User: The target is pollen allergen Cro s 1 from Crocus sativus.

Target sequence: ENHFKVQGMVYCDTCRIQFMTRVSTIMEGATVKLECRNITAGTQTFKAEAVTDKVGQYSIPVHGDFQDDICEIELVKSPNSECSEVSHDVYAKQSAKVSLTSNNGEASDIRSANALGFMRKEPLKECPEVLKELDLYDVKAN

Starting minibinder: SEYEEEYRAGARAAAELVRSGPTEEQLQAYIDKFQAAANELYPDTDDEEGADDWLYVMMALSLYQALLQRVQQ

The two are predicted to dock like this:
């Protein structure tokens, strides 16, 4: 029988750039939701919430095979009101898909989701300098 | 650390994405590498030095994941 462990990380996206930088912070106590929905029917087939640990990681045990589903991790609740914005923009949605099936060629029970970030309302003033250090001069913070 | 250098290389690739960024296959290979490193470091280390290495691995991982998303649209 299929047993998966869905793992991922939550951080504060202090530059609103959708990846971690040296001015990002790990977010302990953030709530995420894993939700699976049948591709055809659109009905929810699985739901679980988790809270990130001291290093900003969560772990969600899942039993079953979700080959016919789309499974996503979404941000639910930030422990820090200064870093709690979640984009619902169609082009910048903060969610991470995971494949929860044995039929995808992965031998491990661990399924790792892309890191997700709550955003500050305004980027830190250090952000242009941080992006300059990484040779990202022309990348605009959102 | 050695992971910091790879993080910085990924950032430079993002800056050059318009002309000749890494291929989807190269990005996935980096993601797999850093994911394996993250899994190994997280379960086996609680010391502060190990935490720094893990943090740079997660930073690199998040960057390569963002790059892959941009390549895939």
């Amino acid at each position: 029988e299929n047993h998966f462990k869905v793992q991922g990380m939550v951080y504060c996206d202090t530059c609103r750039i959708q990846f971690m930088t040296r001015v990002s912070t790990i977010m302990e106590g953030a709530t995420v939701k894993l939700e699976c929905r049948n591709i055809t029917a659109g009905t929810q087939t699985f739901k679980a919430e988790a809270v990130t640990d001291k290093v900003g990681q969560y772990s969600i045990p899942v039993h079953g095979d979700f080959q016919d589903d789309i499974c996503e991790i979404e941000l639910v609740k930030s422990p820090n009101s200064e870093c709690s914005e979640v984009s619902h923009d169609v082009y910048a949605k903060q969610s991470a898909k995971v494949s929860l099936t044995s039929n995808n060629g992965e031998a491990s029970d661990i399924r790792s989701a892309n890191a997700l970030g709550f955003m500050r309302k305004e980027p830190l003033k250090e952000c242009p300098e941080v992006l300059k250090e990484l040779d990202l001069y022309d990348v605009k913070a959102n | 650390s050695e992971y910091e250098e790879e993080y910085r290389a990924g950032a430079r690739a993002a800056a050059e994405l318009v002309r000749s960024g890494p291929t989807e296959e190269q990005l996935q290979a980096y993601i797999d590498k850093f994911q394996a490193a993250a899994n190994e470091l997280y379960p086996d280390t609680d010391d502060e030095e190990g935490a720094d290495d893990w943090l740079y691995v997660m930073m690199a991982l998040s960057l390569y994941q963002a790059l892959l998303q941009r390549v895939q649209q």

All structures and binding outcomes here come from computation, not experiment.

Is the binder design with p.Asp47Ser and p.Trp54Phe an upgrade?

Advisor: No, more of a predicted sidegrade. In binder helix 3, Trp54 rests against target Ile26 and Val55, while the smaller Phe54 meets Met9 and Val55. Binder position 47 makes no lasting contact either way. The binder shifts, trading contacts with target Leu134 for Glu122 and Pro123. The starting design remains the current lead.

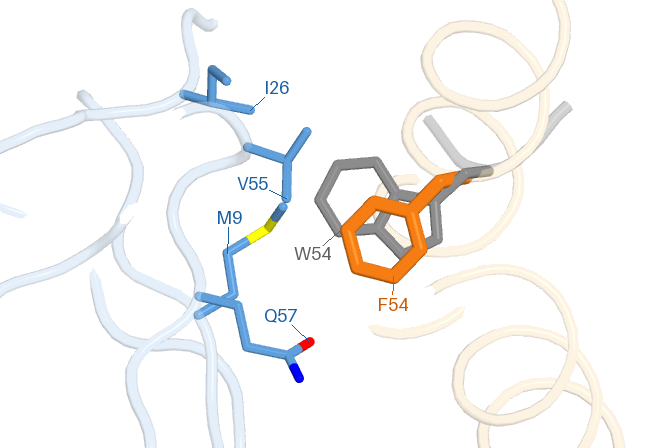
The p.Trp54Phe swap, old side chain gray and new orange, with target Met9, Ile26, Val55 and Gln57 in blue. In every panel, a dashed line is a polar contact in that particular model; the text goes by what most predictions agree on, which may be fewer bonds.

User: After p.Ala51Glu, p.Asp52Glu and p.Trp54Phe, how well does it bind?

Advisor: Less well than before, by prediction, so these swaps are dropped. Neither new glutamate settles against the target. Binder Phe54 keeps target Val55 but loses Ile26 without picking up Met9, so reduced hydrophobic packing may contribute.

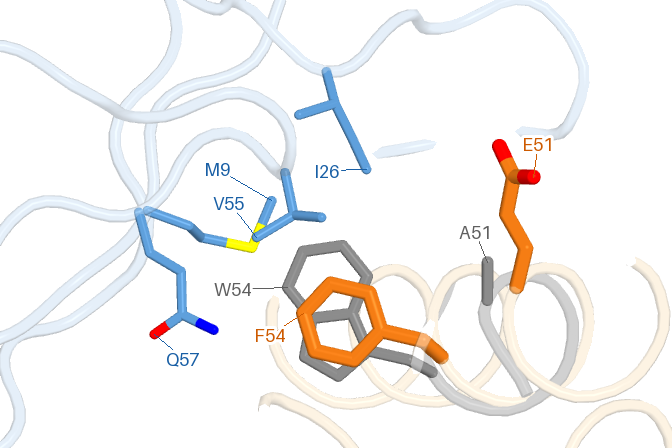
The p.Trp54Phe and p.Ala51Glu swaps with target Met9, Ile26, Val55 and Gln57.

User: What consequence do p.Arg19Lys, p.Tyr42Gly and p.Trp54Tyr have?

Advisor: Predicted binding becomes weaker, and the current lead stays. The binder cannot be placed reliably, so its new contacts are unknown. Its Tyr42, in helix 2, normally hydrogen-bonds to target Asp53 and lies against Val55 and Gln57. Glycine removes that side chain and tends to loosen helices, making it a plausible but unproven cause.

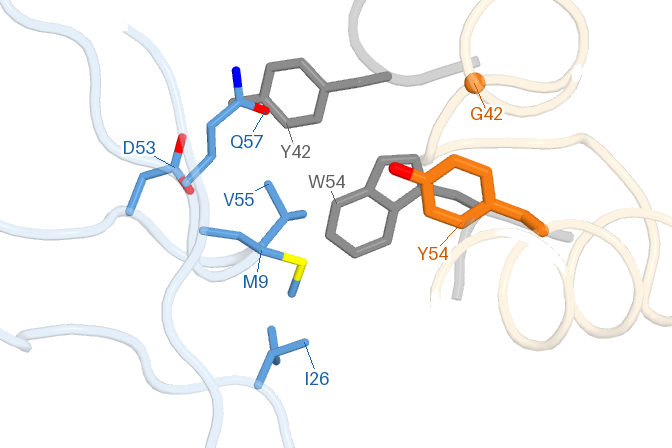
The p.Tyr42Gly and p.Trp54Tyr swaps with target Ile26, Asp53, Val55 and Gln57.

User: Rate p.Leu55Met with p.Met58Arg: helps, hurts, or neutral?

Advisor: Neutral in the prediction, so neither is kept. Binder Met55 retains target Ile26, binder Arg58 retains target Met9, and both long side chains also reach Met20. Elsewhere, binder Tyr7 and Tyr42 lose hydrogen bonds, perhaps cancelling the gain.

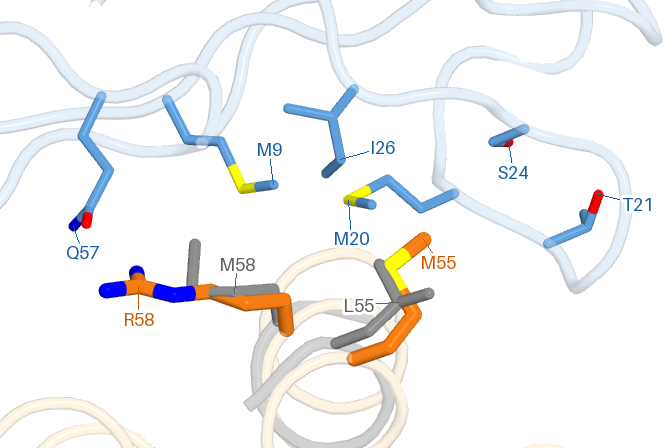
The p.Leu55Met and p.Met58Arg swaps with target Met9, Met20 and Ile26.

User: Is combining p.Tyr42Arg, p.Trp54Ile and p.Leu55Phe an upgrade?

Advisor: No, a computed sidegrade that leaves the current lead in place. The binder repositions, and its Arg42 hydrogen-bonds to target Gln7 and Gln57, replacing tyrosine's bond to Asp53. Binder Ile54 only grazes target Met9, while binder Phe55 spreads from target Ile26 to Met20 and Ser24. Gains and losses seem to balance.

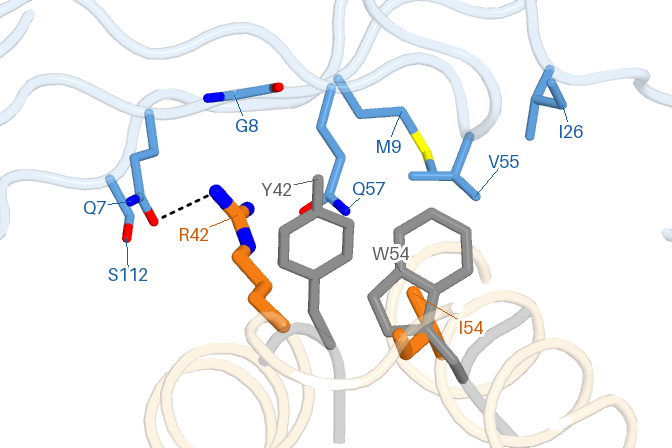
The p.Tyr42Arg and p.Trp54Ile swaps with target Gln7, Met9, Val55 and Gln57.

User: After p.Met58Ile, p.Met59His and p.Gln65Ser, how well does it bind?

Advisor: It is predicted to bind far less well, with no trustworthy placement, and is set aside. In the current lead, Met58 touches target Met9, Met59 covers target Met20, Thr21 and Arg22, and Gln65 hydrogen-bonds to the target's Ala115 backbone. Stiffer or shorter replacements may fit these sites poorly, though no single swap can be blamed.

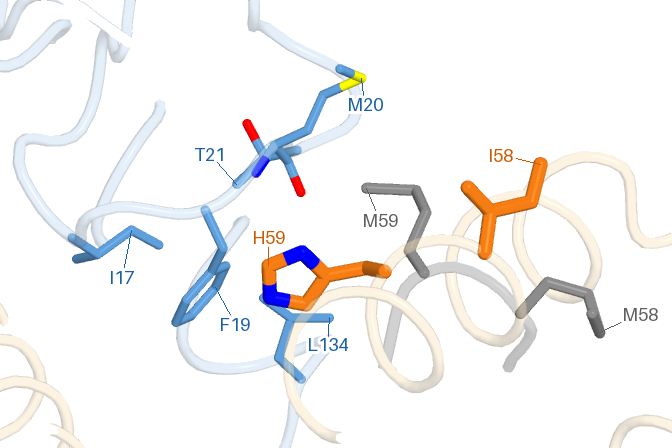
The p.Met59His and p.Met58Ile swaps, with the old binder overlaid on the new pose, beside target Phe19, Met20 and Thr21.

User: What do p.Ile31Val, p.Asp44Leu and p.Ala51Glu do to binding?

Advisor: Modelled binding becomes far stronger, making this design the current lead. Unlike alanine, binder Glu51 reaches target Val55, while binder positions 31 and 44 still make no steady contact. Binder Trp54 gains target Met9. Helix 1 releases target Leu134 and the Met20 backbone, and its Ala15 and Arg19 engage target Asp135, the arginine through a salt bridge. Glu51 also appears in an earlier design predicted weaker, so the benefit may depend on the combination.

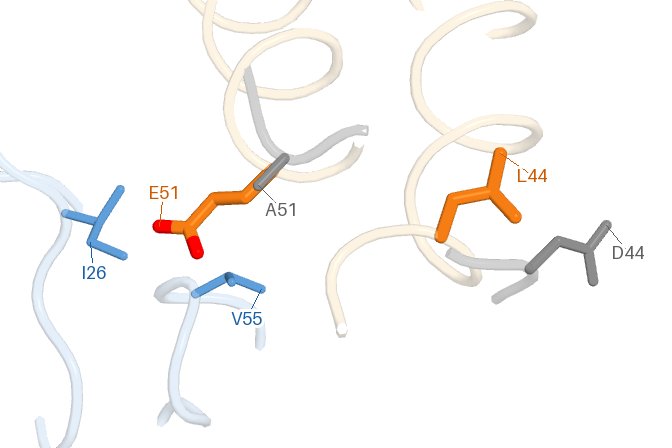
The p.Ala51Glu and p.Asp44Leu swaps with target Ile26 and Val55.

User: Do p.Arg19Lys and p.Trp54Phe help, hurt, or neither?

Advisor: They are predicted to help, and both join the current lead. Binder Lys19 preserves the salt bridge to target Asp135. Binder Phe54 keeps target Met9 and Val55 and adds Gln57. The smaller ring may sit better here, although earlier designs containing it show no gain, and lysine's share cannot be separated.

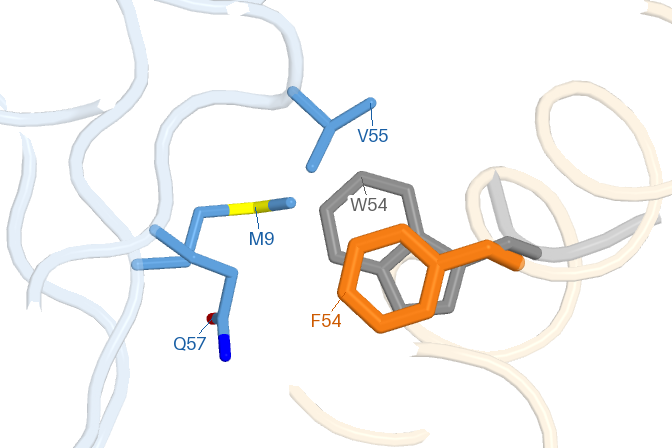
The p.Trp54Phe swap with target Met9, Val55 and Gln57.

User: Is p.Ala36Glu with p.Tyr64Phe an upgrade?

Advisor: Yes, a slight predicted upgrade, and both swaps carry forward. Neither binder position touches the target consistently before or after, so the contacts do not explain it.

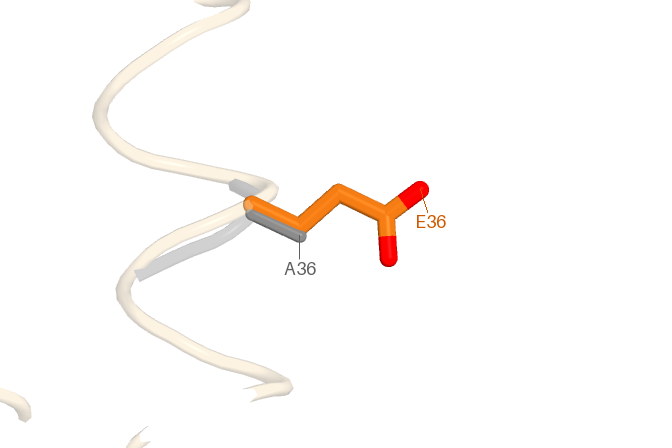
The p.Ala36Glu swap, with no target residue near enough to draw.

User: After p.Gln35Leu and p.Leu63Tyr, how well does it bind?

Advisor: Far less well, the prediction says, so the current lead stands. Binder Leu35 still touches target Ser112 but cannot make glutamine's hydrogen bond. Binder Tyr63 keeps target Phe19 but loses Leu136, suggesting that the bulkier, more polar ring suits this hydrophobic spot poorly. Binder Lys19 also loses its salt bridge. Either swap could be responsible.

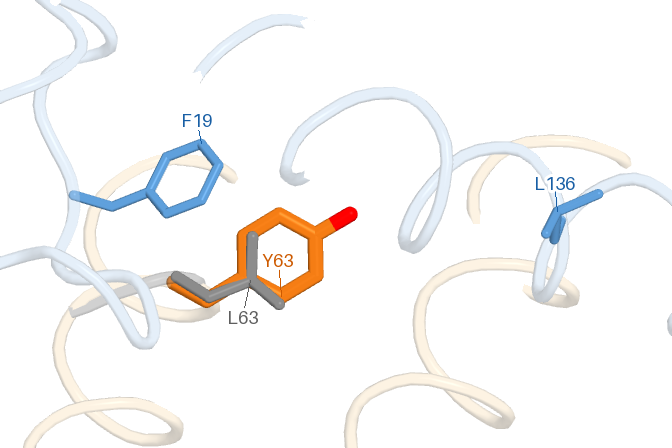
The p.Leu63Tyr swap with target Phe19 and Leu136.

User: What consequence do p.Thr23Ser, p.Glu51Asp and p.Phe54Tyr have?

Advisor: Binding is expected to weaken, so none is kept. Binder Asp51, shorter than glutamate, loses target Val55, and binder Leu55 leaves target Ile26. Binder Tyr54 retains the ring's packing and adds a hydrogen bond to target Gln57, apparently too little to compensate. Binder position 23 stays off the interface.

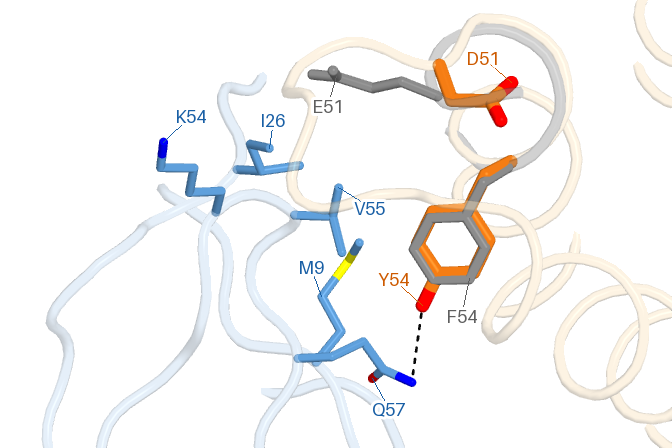
The p.Phe54Tyr and p.Glu51Asp swaps with target Met9, Ile26, Val55 and Gln57.

User: How would you rate p.Thr45Val with p.Met58Arg?

Advisor: Neutral as modelled, leaving the current lead unchanged. Binder Val45 meets target Val55 as the similarly shaped threonine does, and binder Arg58 again adds target Met20 to Met9. The binder's Lys19 salt bridge and Gln35 hydrogen bond both disappear, which suggests neither is indispensable.

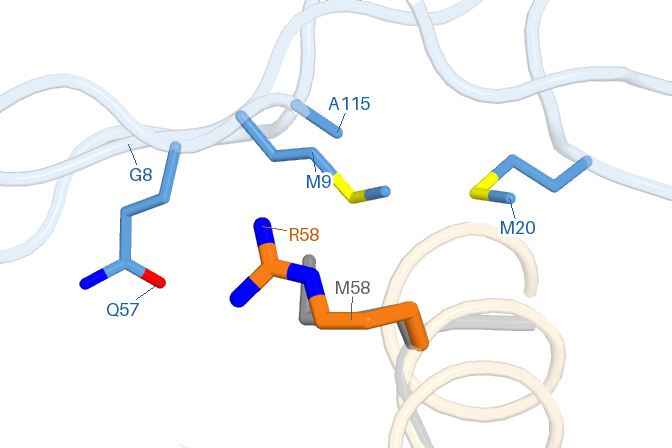
The p.Met58Arg swap with target Met9, Met20 and Gln57.

User: Is p.Tyr42Asn with p.Asp46Ala an upgrade?

Advisor: No, a predicted downgrade, and both are dropped. Binder Asn42 holds none of tyrosine's contacts with target Asp53, Val55 and Gln57, probably for lack of reach. Binder position 46 remains unengaged. The binder's Pro43 and Leu44 take over from Thr45 against target Val55, while its Gln35 leaves target Ser112.

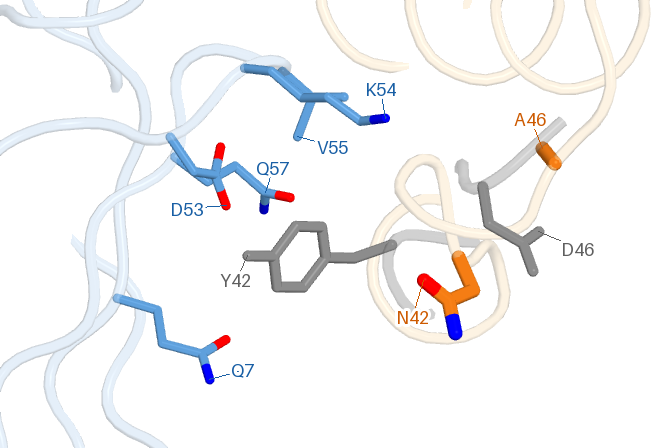
The p.Tyr42Asn and p.Asp46Ala swaps with target Asp53, Lys54, Val55 and Gln57.

User: After p.Tyr42Thr and p.Thr45Phe, how well does it bind?

Advisor: Predicted binding is weaker than for the current lead, which stays. Binder Thr42 merely brushes target Gln57, again suggesting that a short side chain cannot replace tyrosine. Binder Phe45 keeps target Val55, but binder Glu51 loses it, and binder Gln35 parts from target Ser112.

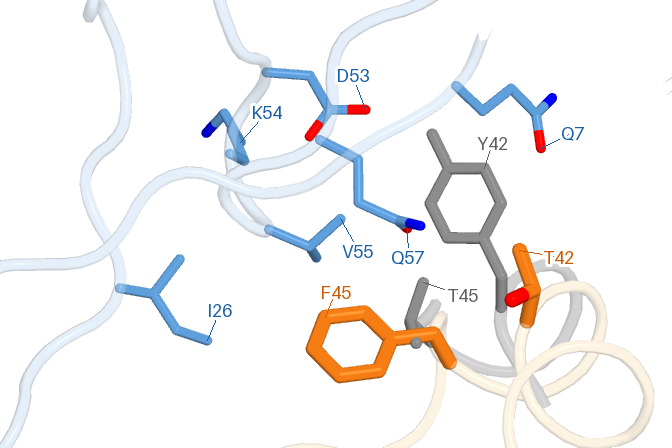
The p.Tyr42Thr and p.Thr45Phe swaps with target Asp53, Val55 and Gln57.

User: Which design is best overall, and what does this target want?

Advisor: The best carries p.Arg19Lys, p.Ile31Val, p.Ala36Glu, p.Asp44Leu, p.Ala51Glu, p.Trp54Phe and p.Tyr64Phe. It is predicted to bind far better than the start, through a confidently modelled interface.

Its sequence: SEYEEEYRAGARAAAELVKSGPTEEQLQAYVDKFQEAANELYPLTDDEEGEDDFLYVMMALSLFQALLQRVQQ

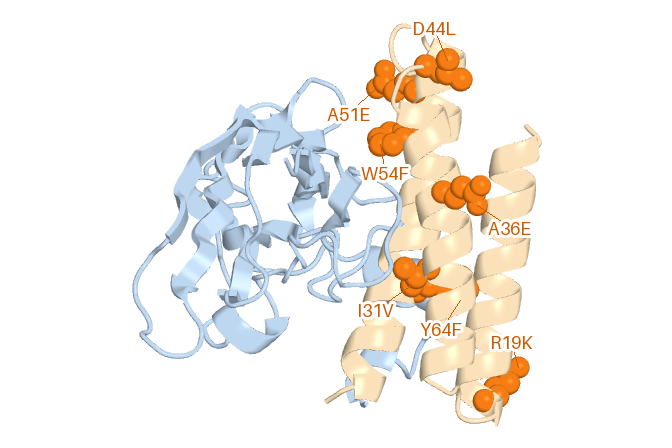
The whole final complex, target pale blue and binder pale orange, with side chains that differ from the start as orange spheres.

The predictions favor a largely hydrophobic face on binder helix 3. Its Phe54, Leu55, Met58, Met59 and Leu63 cover target Met9, Phe19, Met20, Ile26, Val55 and Leu136, while its Ser62, Gln65 and Arg70 hydrogen-bond to the target backbone. Binder position 58 also tolerates arginine's long chain.

Around target Val55 and Gln57, they favor reach: glutamate at binder position 51 and a large hydrogen-bonding residue at 42, where tyrosine is retained and arginine is tolerated in one combination. A positive charge at binder position 19 facing target Asp135, and glutamine at 35 facing target Ser112, appear to play supporting roles.

The predictions argue against small residues at binder position 42, aspartate at 51 with tyrosine at 54, leucine at 35 with tyrosine at 63, and the combination of isoleucine at 58, histidine at 59 and serine at 65. Because every design changes several residues, each preference for a single position remains an inference.